# Reading a nanobody interface on a bacterial thioesterase-domain protein

The target is a bacterial thioesterase domain-containing protein, and the sequence used may be just one domain of it. The site considered here consists mostly of β-strands, with an adjoining loop and a little of a helix.

Target sequence: MLSTEQMNAHTRNTLVGHLGIDFTVSEDGYVEATMPVDERTIQSYGYLHGGATIALAETVAGVGTFSIALPDKSCVGMQISASHISSARTGETVVAKGQIIHRGKSTHVWDVNVYAVDDNRLISTIRVTNAIVKNRNPSIFAE

The starting binder is a 113-residue nanobody: DVQLVESGGGLVQPGGSLRLSCAASESISPHSFMAWYRQGPGEQRELVAVIFGNGKTIYADSVKGRFTISRDNAKNMVYLLMSNLRPEDTAVYYCNRDANSPWGQGTQVTVSS

Backbone model:
């Protein structure tokens, strides 16, 4: 399993780092990460962009699958389905809680729920499916 | 569901200190984030402090430098050490971890001379 320190170090100079995503929990089948609501992640009216929330969820699930699949396998994103329940405003922080719900040979399925820490409300509920790829030279993280 | 129970509130004078406790009814992931919130009379509930699984903390500007959040994973406890208390800190204090967890009754902190 990758530590949160390893996850953060490996994503610093990627889209993940540009969005300010910070991994805070790394367990087998469970990953948490935070993301700020600021100029990097907002839409034009100052609310958290739904696409940034999806990128957070894909990141959490992707890193979670990759960490399980090391060293012999890697993963690629297959499908994401998202329901955006509430908005978050500039100045808030959101946290994604990713839990694996299916651990197959060829696929992993994750539930990723995103909360605003400021008042503990549900922002989005997201299902992510990852395909597990064999016999590749893995990057440290897949999409 | 895990039940969260707040305790440690009371009446203190300005400049005083209190330590609030948050006990979980059963074991939860020692790495999950936990947070303290507060609600003053006629006010909305506001975030006070958060502690994440890796020990990262976030504090409201109004309490930064005066309050310290900590956790004892072996005991399933989260604490809020409040120092240099001010009348503006008077509120009911709650702990919670996500939108699906019910709010507890909270613990009253009253700061008055």

Residues are numbered sequentially along each chain, not by an antibody scheme. Every structure and binding effect described here is a computed prediction, not a measurement. Each mutant is compared with the parent sequence, meaning the best design so far.

## 1. Binder position 54

Problem. The starting nanobody has no dependable pose on the target, so its residues have no assignable contacts. What does serine in place of Asn54, in CDR2, do?

Solution. The modelled interface deteriorates, and the parent sequence stays. The shorter polar side chain leaves the placement uncertain, so no contact explains the result.

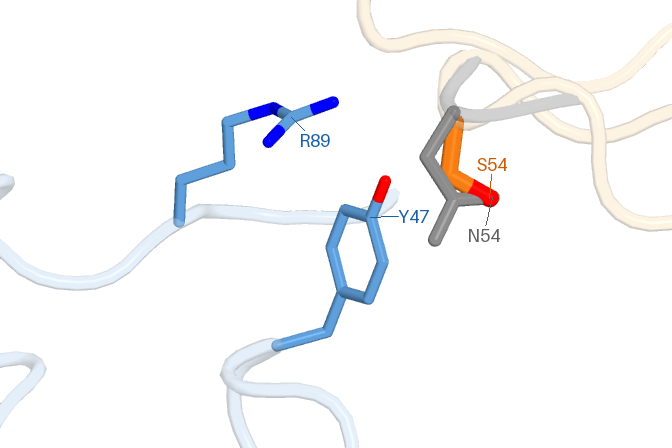
Serine in place of binder Asn54 near target Tyr47 and Arg89, with the old binder laid onto the new pose, the old side chain gray, the new one orange and target residues blue. These views use one predicted model apiece and draw its polar contacts as dashes; the discussion ignores those that don't recur across predictions.

## 2. Binder position 31

Problem. His31 in CDR1 has no established partner. Does glycine in its place help?

Solution. It is expected to hurt and is dropped. Glycine removes the side chain and loosens the backbone, and no reliable pose emerges.

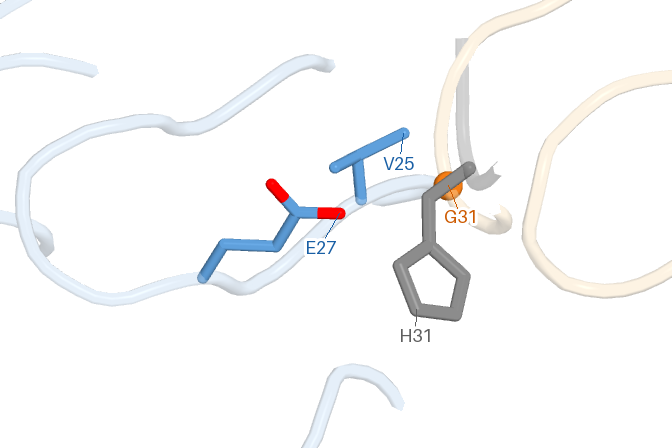
Glycine in place of binder His31, with target Val25 and Glu27.

## 3. Binder position 50

Problem. How does proline fare in place of Val50, a CDR2 residue whose contacts are unknown?

Solution. By the model, this mutant is less likely to bind, and valine stays. The pose remains unsettled. Proline lacks a backbone NH and might disturb the local fold.

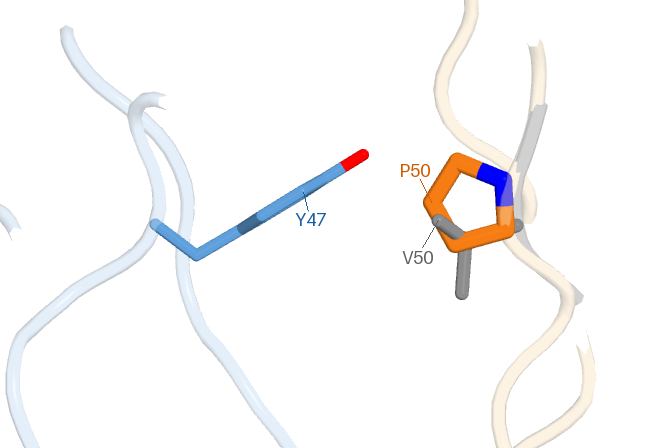
Proline in place of binder Val50 near target Tyr47, with the old binder laid onto the new pose.

## 4. Binder position 58

Problem. Ile58 in CDR2 also lacks defined contacts. What follows from leucine in its place?

Solution. The modelled interface deteriorates, so isoleucine is retained. The substitution only moves a branch along the side chain, and without a trustworthy pose its cost is unexplained.

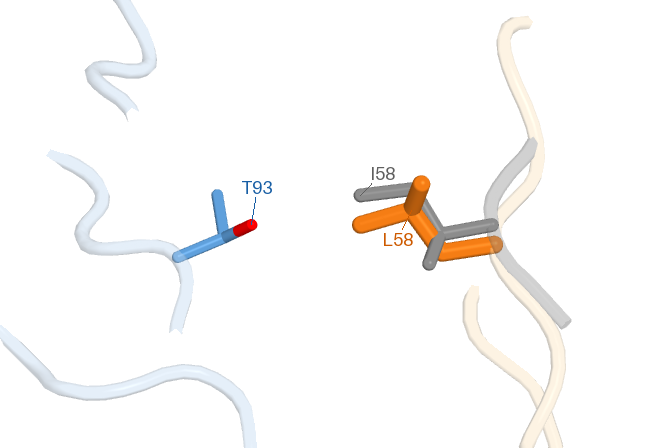
Leucine in place of binder Ile58, with target Thr93.

## 5. Binder position 96

Problem. What is the effect of isoleucine in place of Asn96, a CDR3 residue with no assigned partner?

Solution. The substitution is expected to hurt and is discarded. Trading an amide for a hydrocarbon leaves the docking unresolved, with no contacts to interpret.

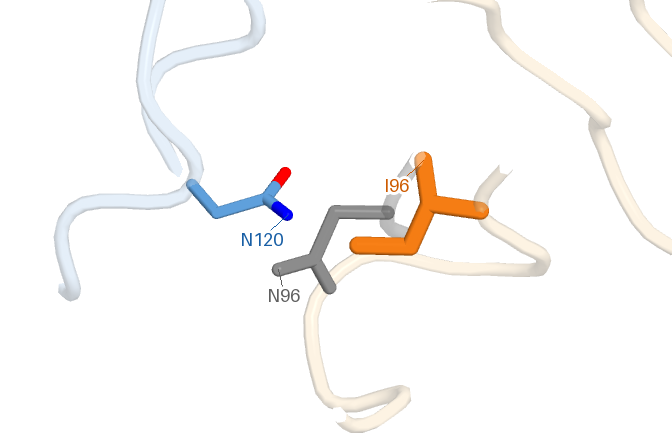
Isoleucine in place of binder Asn96, with target Asn120.

## 6. Binder position 98

Problem. Asp98 in CDR3 has no known contacts either. Is asparagine in its place an advantage?

Solution. The model makes binding less likely, and aspartate stays. The shape is nearly unchanged, so the lost negative charge may matter, although the pose is too uncertain to show how.

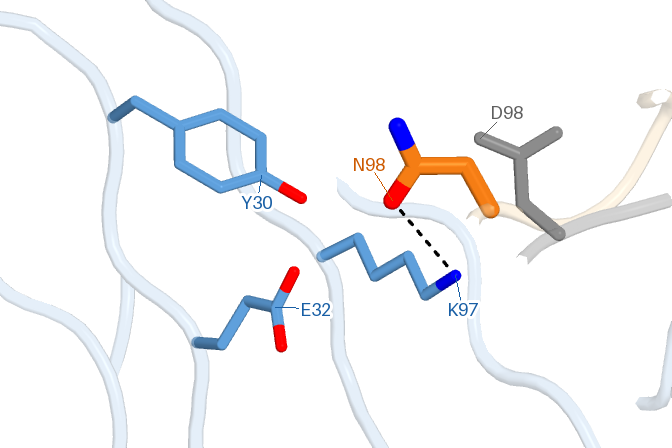
Asparagine in place of binder Asp98 near target Tyr30, Glu32 and Lys97, with the old binder laid onto the new pose.

## 7. Binder position 52

Problem. What happens with alanine in place of Phe52, a CDR2 residue with no defined partners so far?

Solution. The modelled interface deteriorates, and the mutant is set aside. It still has no firm placement. Removing the ring plausibly takes away useful hydrophobic surface.

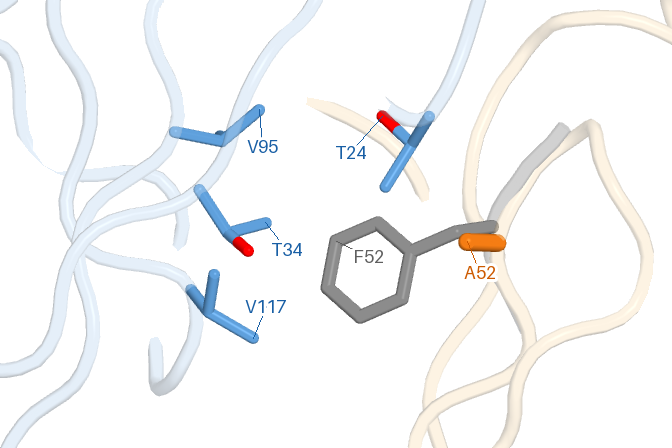
Alanine in place of binder Phe52, with target Thr24, Thr34, Val95 and Val117.

## 8. Binder position 31

Problem. The parent sequence still has His31 in CDR1, without assignable contacts. How does arginine in its place compare?

Solution. The modelled interface improves greatly, and this mutant becomes the parent sequence. The nanobody now has a well-defined pose, in which Arg31 forms a salt bridge with target Glu27 and lies against target Tyr30. Arginine probably anchors the loop by offering a reach and a steady positive charge that neither histidine nor glycine provides.

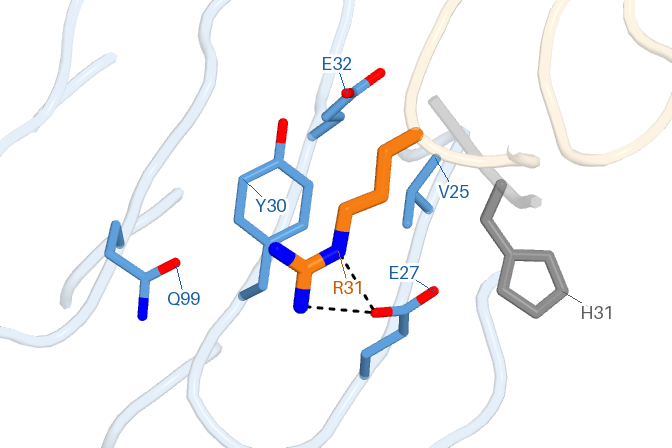
Arginine in place of binder His31, with target Val25, Glu27, Tyr30, Glu32 and Gln99.

## 9. Binder position 54

Problem. Asn54 in CDR2 now hydrogen-bonds to target Thr4 and the backbone of Phe23. It also rests against target Thr24, sharing a backbone-to-backbone hydrogen bond with it. What does arginine in its place do?

Solution. It is expected to hurt badly and is dropped. The defined pose is lost. Arginine is probably too long for this close network, while the serine tried earlier may be too short.

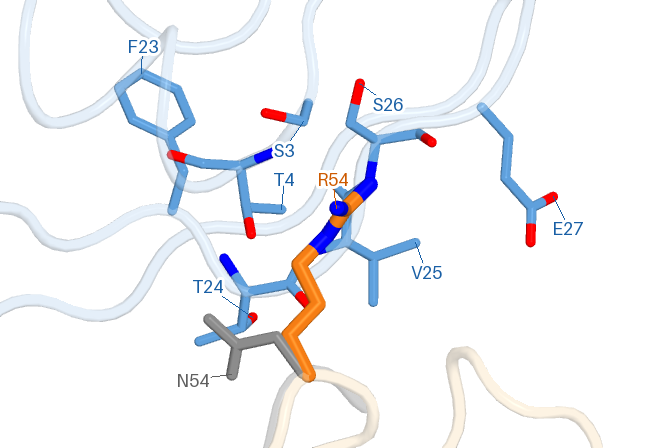
Arginine in place of binder Asn54 near target Thr4, Phe23 and Thr24, with the mutant laid onto the parent's pose.

## 10. Binder position 33

Problem. Phe33 in CDR1 leans against target Val117. What changes with histidine in its place?

Solution. This mutant is far less likely to bind, by the model, so phenylalanine stays. The nanobody no longer docks reliably. A smaller, more polar ring presumably covers the hydrophobic valine poorly.

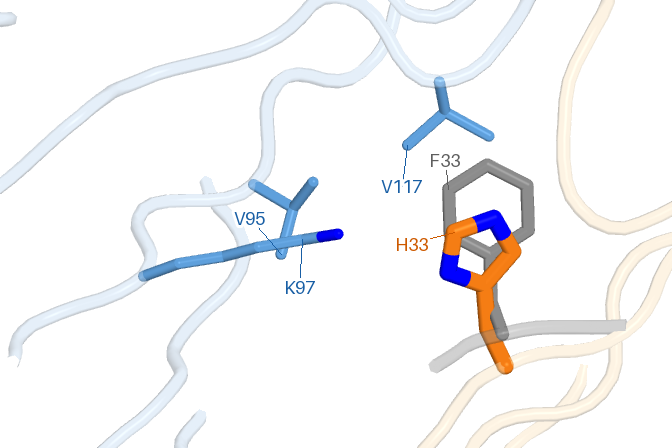
Histidine in place of binder Phe33 near target Val95, Lys97 and Val117, with the mutant laid onto the parent's pose.

## 11. Binder position 30

Problem. Pro30 in CDR1 only grazes target Val25 and Glu27. How does valine in its place fare?

Solution. The modelled interface deteriorates, and proline is kept. Valine grazes the same residues, but other contacts shift. Binder Tyr37 moves its hydrogen bond from the backbone of target Asp118 to that of Val117, and binder Ala99 gains contact with target Asn120. Binder Val50 and Lys56 lose their packing against target Val117 and Thr34, respectively. This reseating may account for the cost.

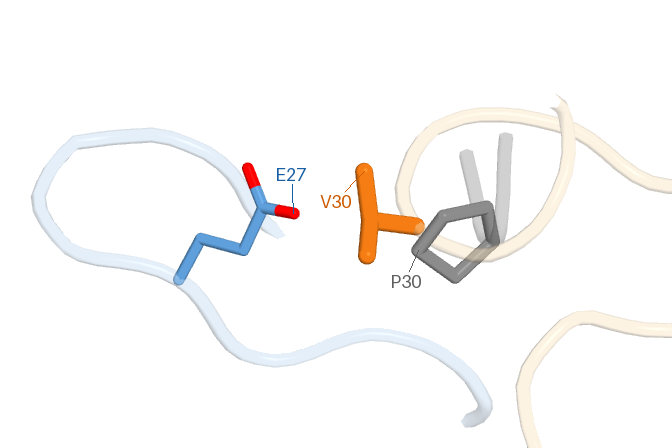
Valine in place of binder Pro30, with target Glu27.

## 12. Binder position 56

Problem. Lys56 in CDR2 lies along target Asp22, Thr24 and Thr34 and forms a salt bridge with Asp22. What is the effect of tyrosine in its place?

Solution. The substitution is expected to hurt severely and is discarded. The pose becomes unreliable, probably because a rigid, neutral ring can neither pair with the aspartate's charge nor follow the surface as lysine does.

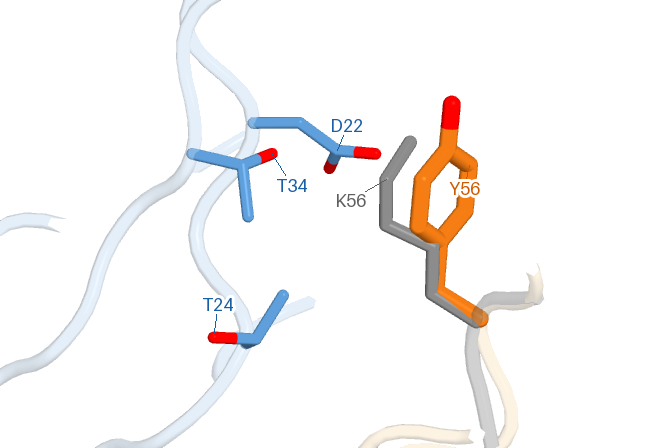
Tyrosine in place of binder Lys56 near target Asp22, Thr24 and Thr34, with the mutant laid onto the parent's pose.

## 13. Binder position 52

Problem. Phe52 in CDR2 sits against target Thr24, Thr34 and Val117. What follows from glycine in its place?

Solution. By the model, binding becomes much less likely, and the parent sequence stands. No dependable pose remains. Together with the alanine result, this suggests that a large side chain is needed to cover the methyl groups of these target residues.

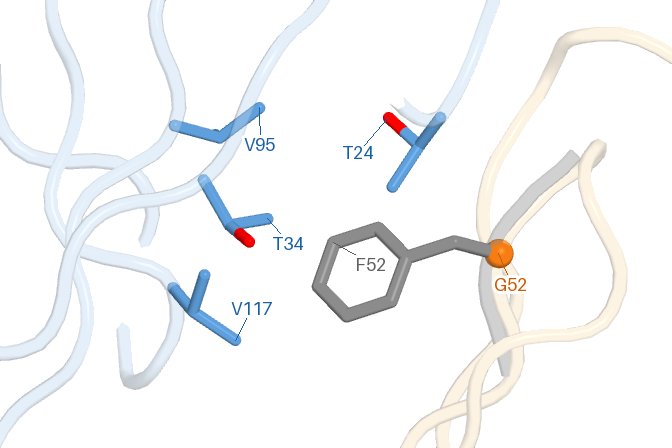
Glycine in place of binder Phe52 near target Thr24, Thr34, Val95 and Val117, with the mutant laid onto the parent's pose.

## 14. Binder position 100

Problem. Asn100 in CDR3 just brushes target Asn120. Does serine in its place help?

Solution. The modelled interface improves, and Ser100 joins Arg31 in the parent sequence. Serine makes the same glancing contact, so the contacts do not explain the gain. A smaller neutral residue may simply suit this edge.

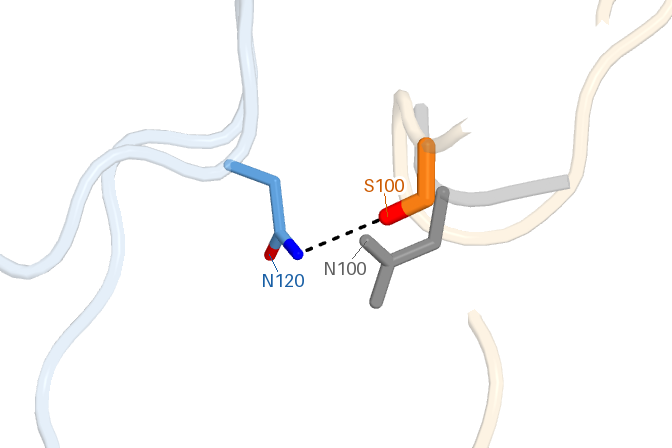
Serine in place of binder Asn100, with target Asn120.

## 15. Binder position 100

Problem. Ser100 in CDR3 is in faint contact with target Asn120. What does aspartate in its place do?

Solution. It is expected to hurt greatly, so serine stays. The faint contact persists, but binder Asp98 now lies close to the like-charged target Glu32. Binder Ala99 loses its packing with target Asp119, and binder Arg31 shifts its packing from target Glu27 to Val25. Extra negative charge probably suits this acid-rich surface poorly.

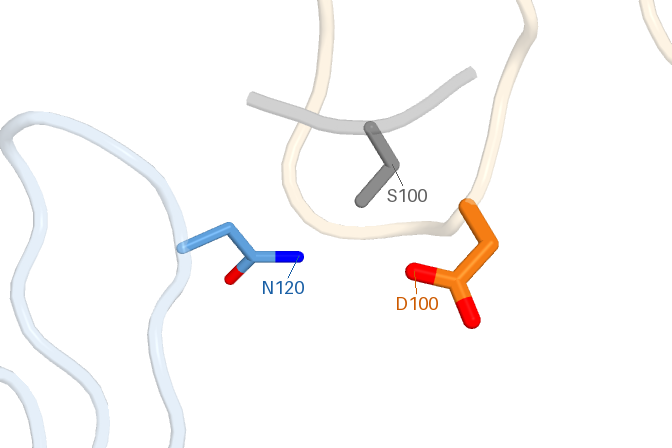
Aspartate in place of binder Ser100, with target Asn120.

## 16. Binder position 30

Problem. With Ser100 in the parent sequence, Pro30 in CDR1 still skims target Val25 and Glu27. How does valine in its place fare now?

Solution. The modelled interface improves, and Val30 is carried forward. Valine skims the same residues, while binder Arg31 loses its packing against target Glu27, which does not explain a gain. The losses at binder Tyr37, Val50 and Lys56 seen in mutant 11 do not recur. The effect may depend on the residue at binder position 100, or partly reflect variation between predictions.

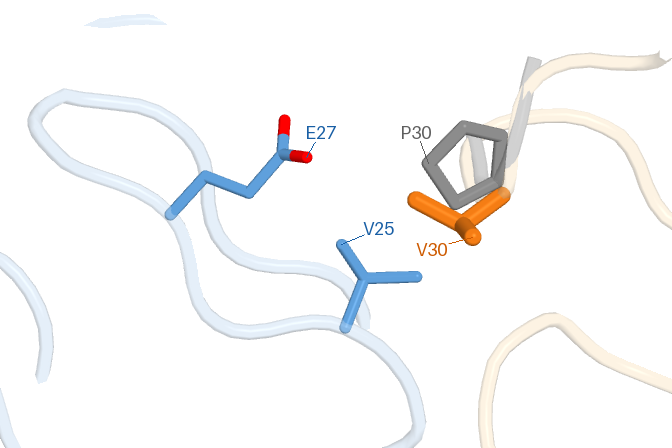
Valine in place of binder Pro30, with target Val25 and Glu27.

## 17. Binder position 53

Problem. Gly53 in CDR2 lightly contacts target Thr24 and Val25. What happens with glutamine in its place?

Solution. The mutant is far less likely to bind, by the model, and glycine is retained. The docking becomes uncertain. There may be no room for a side chain so close to the target strand, or the loop may need a backbone shape that favors glycine.

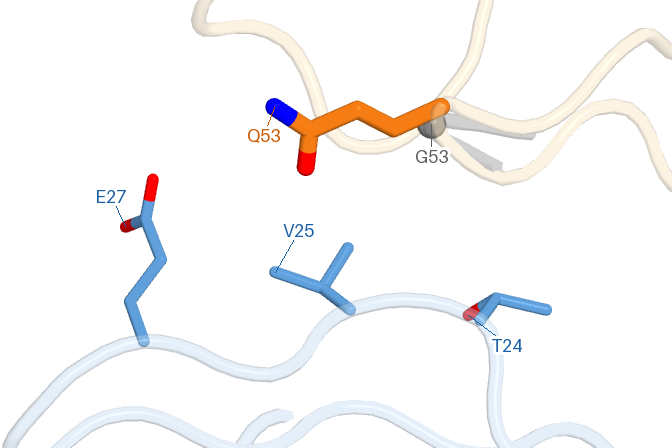
Glutamine in place of binder Gly53 near target Thr24, Val25 and Glu27, with the mutant laid onto the parent's pose.

## 18. Binder position 33

Problem. Phe33 in CDR1 now rests against target Val95 and Val117. How does tyrosine in its place compare?

Solution. The substitution is expected to help and is kept. Tyr33 no longer packs against target Val95, but it stays against Val117 and gains a hydrogen bond to that residue's backbone. Unlike histidine, tyrosine preserves the six-membered ring, and the polar group at its tip probably supplies the benefit.

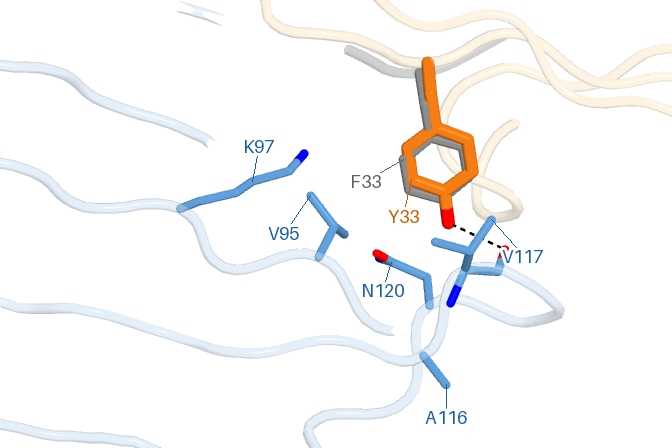
Tyrosine in place of binder Phe33, with target Val95, Lys97, Ala116, Val117 and Asn120.

## What this target asks of a binder

The best design overall is mutant 18, which carries Val30, Arg31, Tyr33 and Ser100. It has a confidently modelled interface and is predicted to be far more likely to bind than the start.

Final sequence: DVQLVESGGGLVQPGGSLRLSCAASESISVRSYMAWYRQGPGEQRELVAVIFGNGKTIYADSVKGRFTISRDNAKNMVYLLMSNLRPEDTAVYYCNRDASSPWGQGTQVTVSS

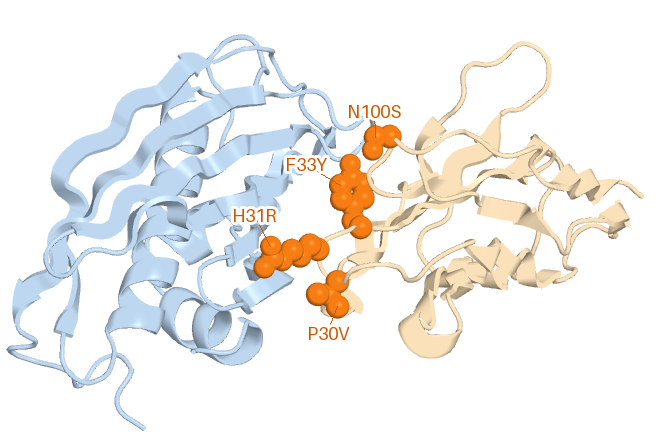
The whole final complex, with the target pale blue, the binder pale orange and side chains that differ from the start as orange spheres.

The predictions favor matched charges around a hydrophobic patch. Binder Arg31, the substitution that first gives a defined pose, pairs with target Glu27, lies against Tyr30 and hydrogen-bonds through its backbone to Lys97. Binder Lys56 pairs with target Asp22, and binder Asp98 with target Lys97.

Around target Val117, the model favors aromatic rings at binder positions 33 and 52, supported by Val50, with tyrosine at 33 also bonding to the target backbone. Along the target strand at Phe23 and Thr24, it favors the binder's tiny Gly53 and hydrogen-bonding Asn54. Binder Ile58 meets target Thr93, while framework residues Tyr37 and Leu47, not varied here, engage target Asp118. At the rim, a small neutral residue is preferred at binder position 100, and valine at 30 is favored only in the Ser100 background.

The predictions argue against shrinking the rings at binder positions 33 and 52, putting long side chains at 53 or 54, removing the charges at 56 or 98, and adding negative charge at 100.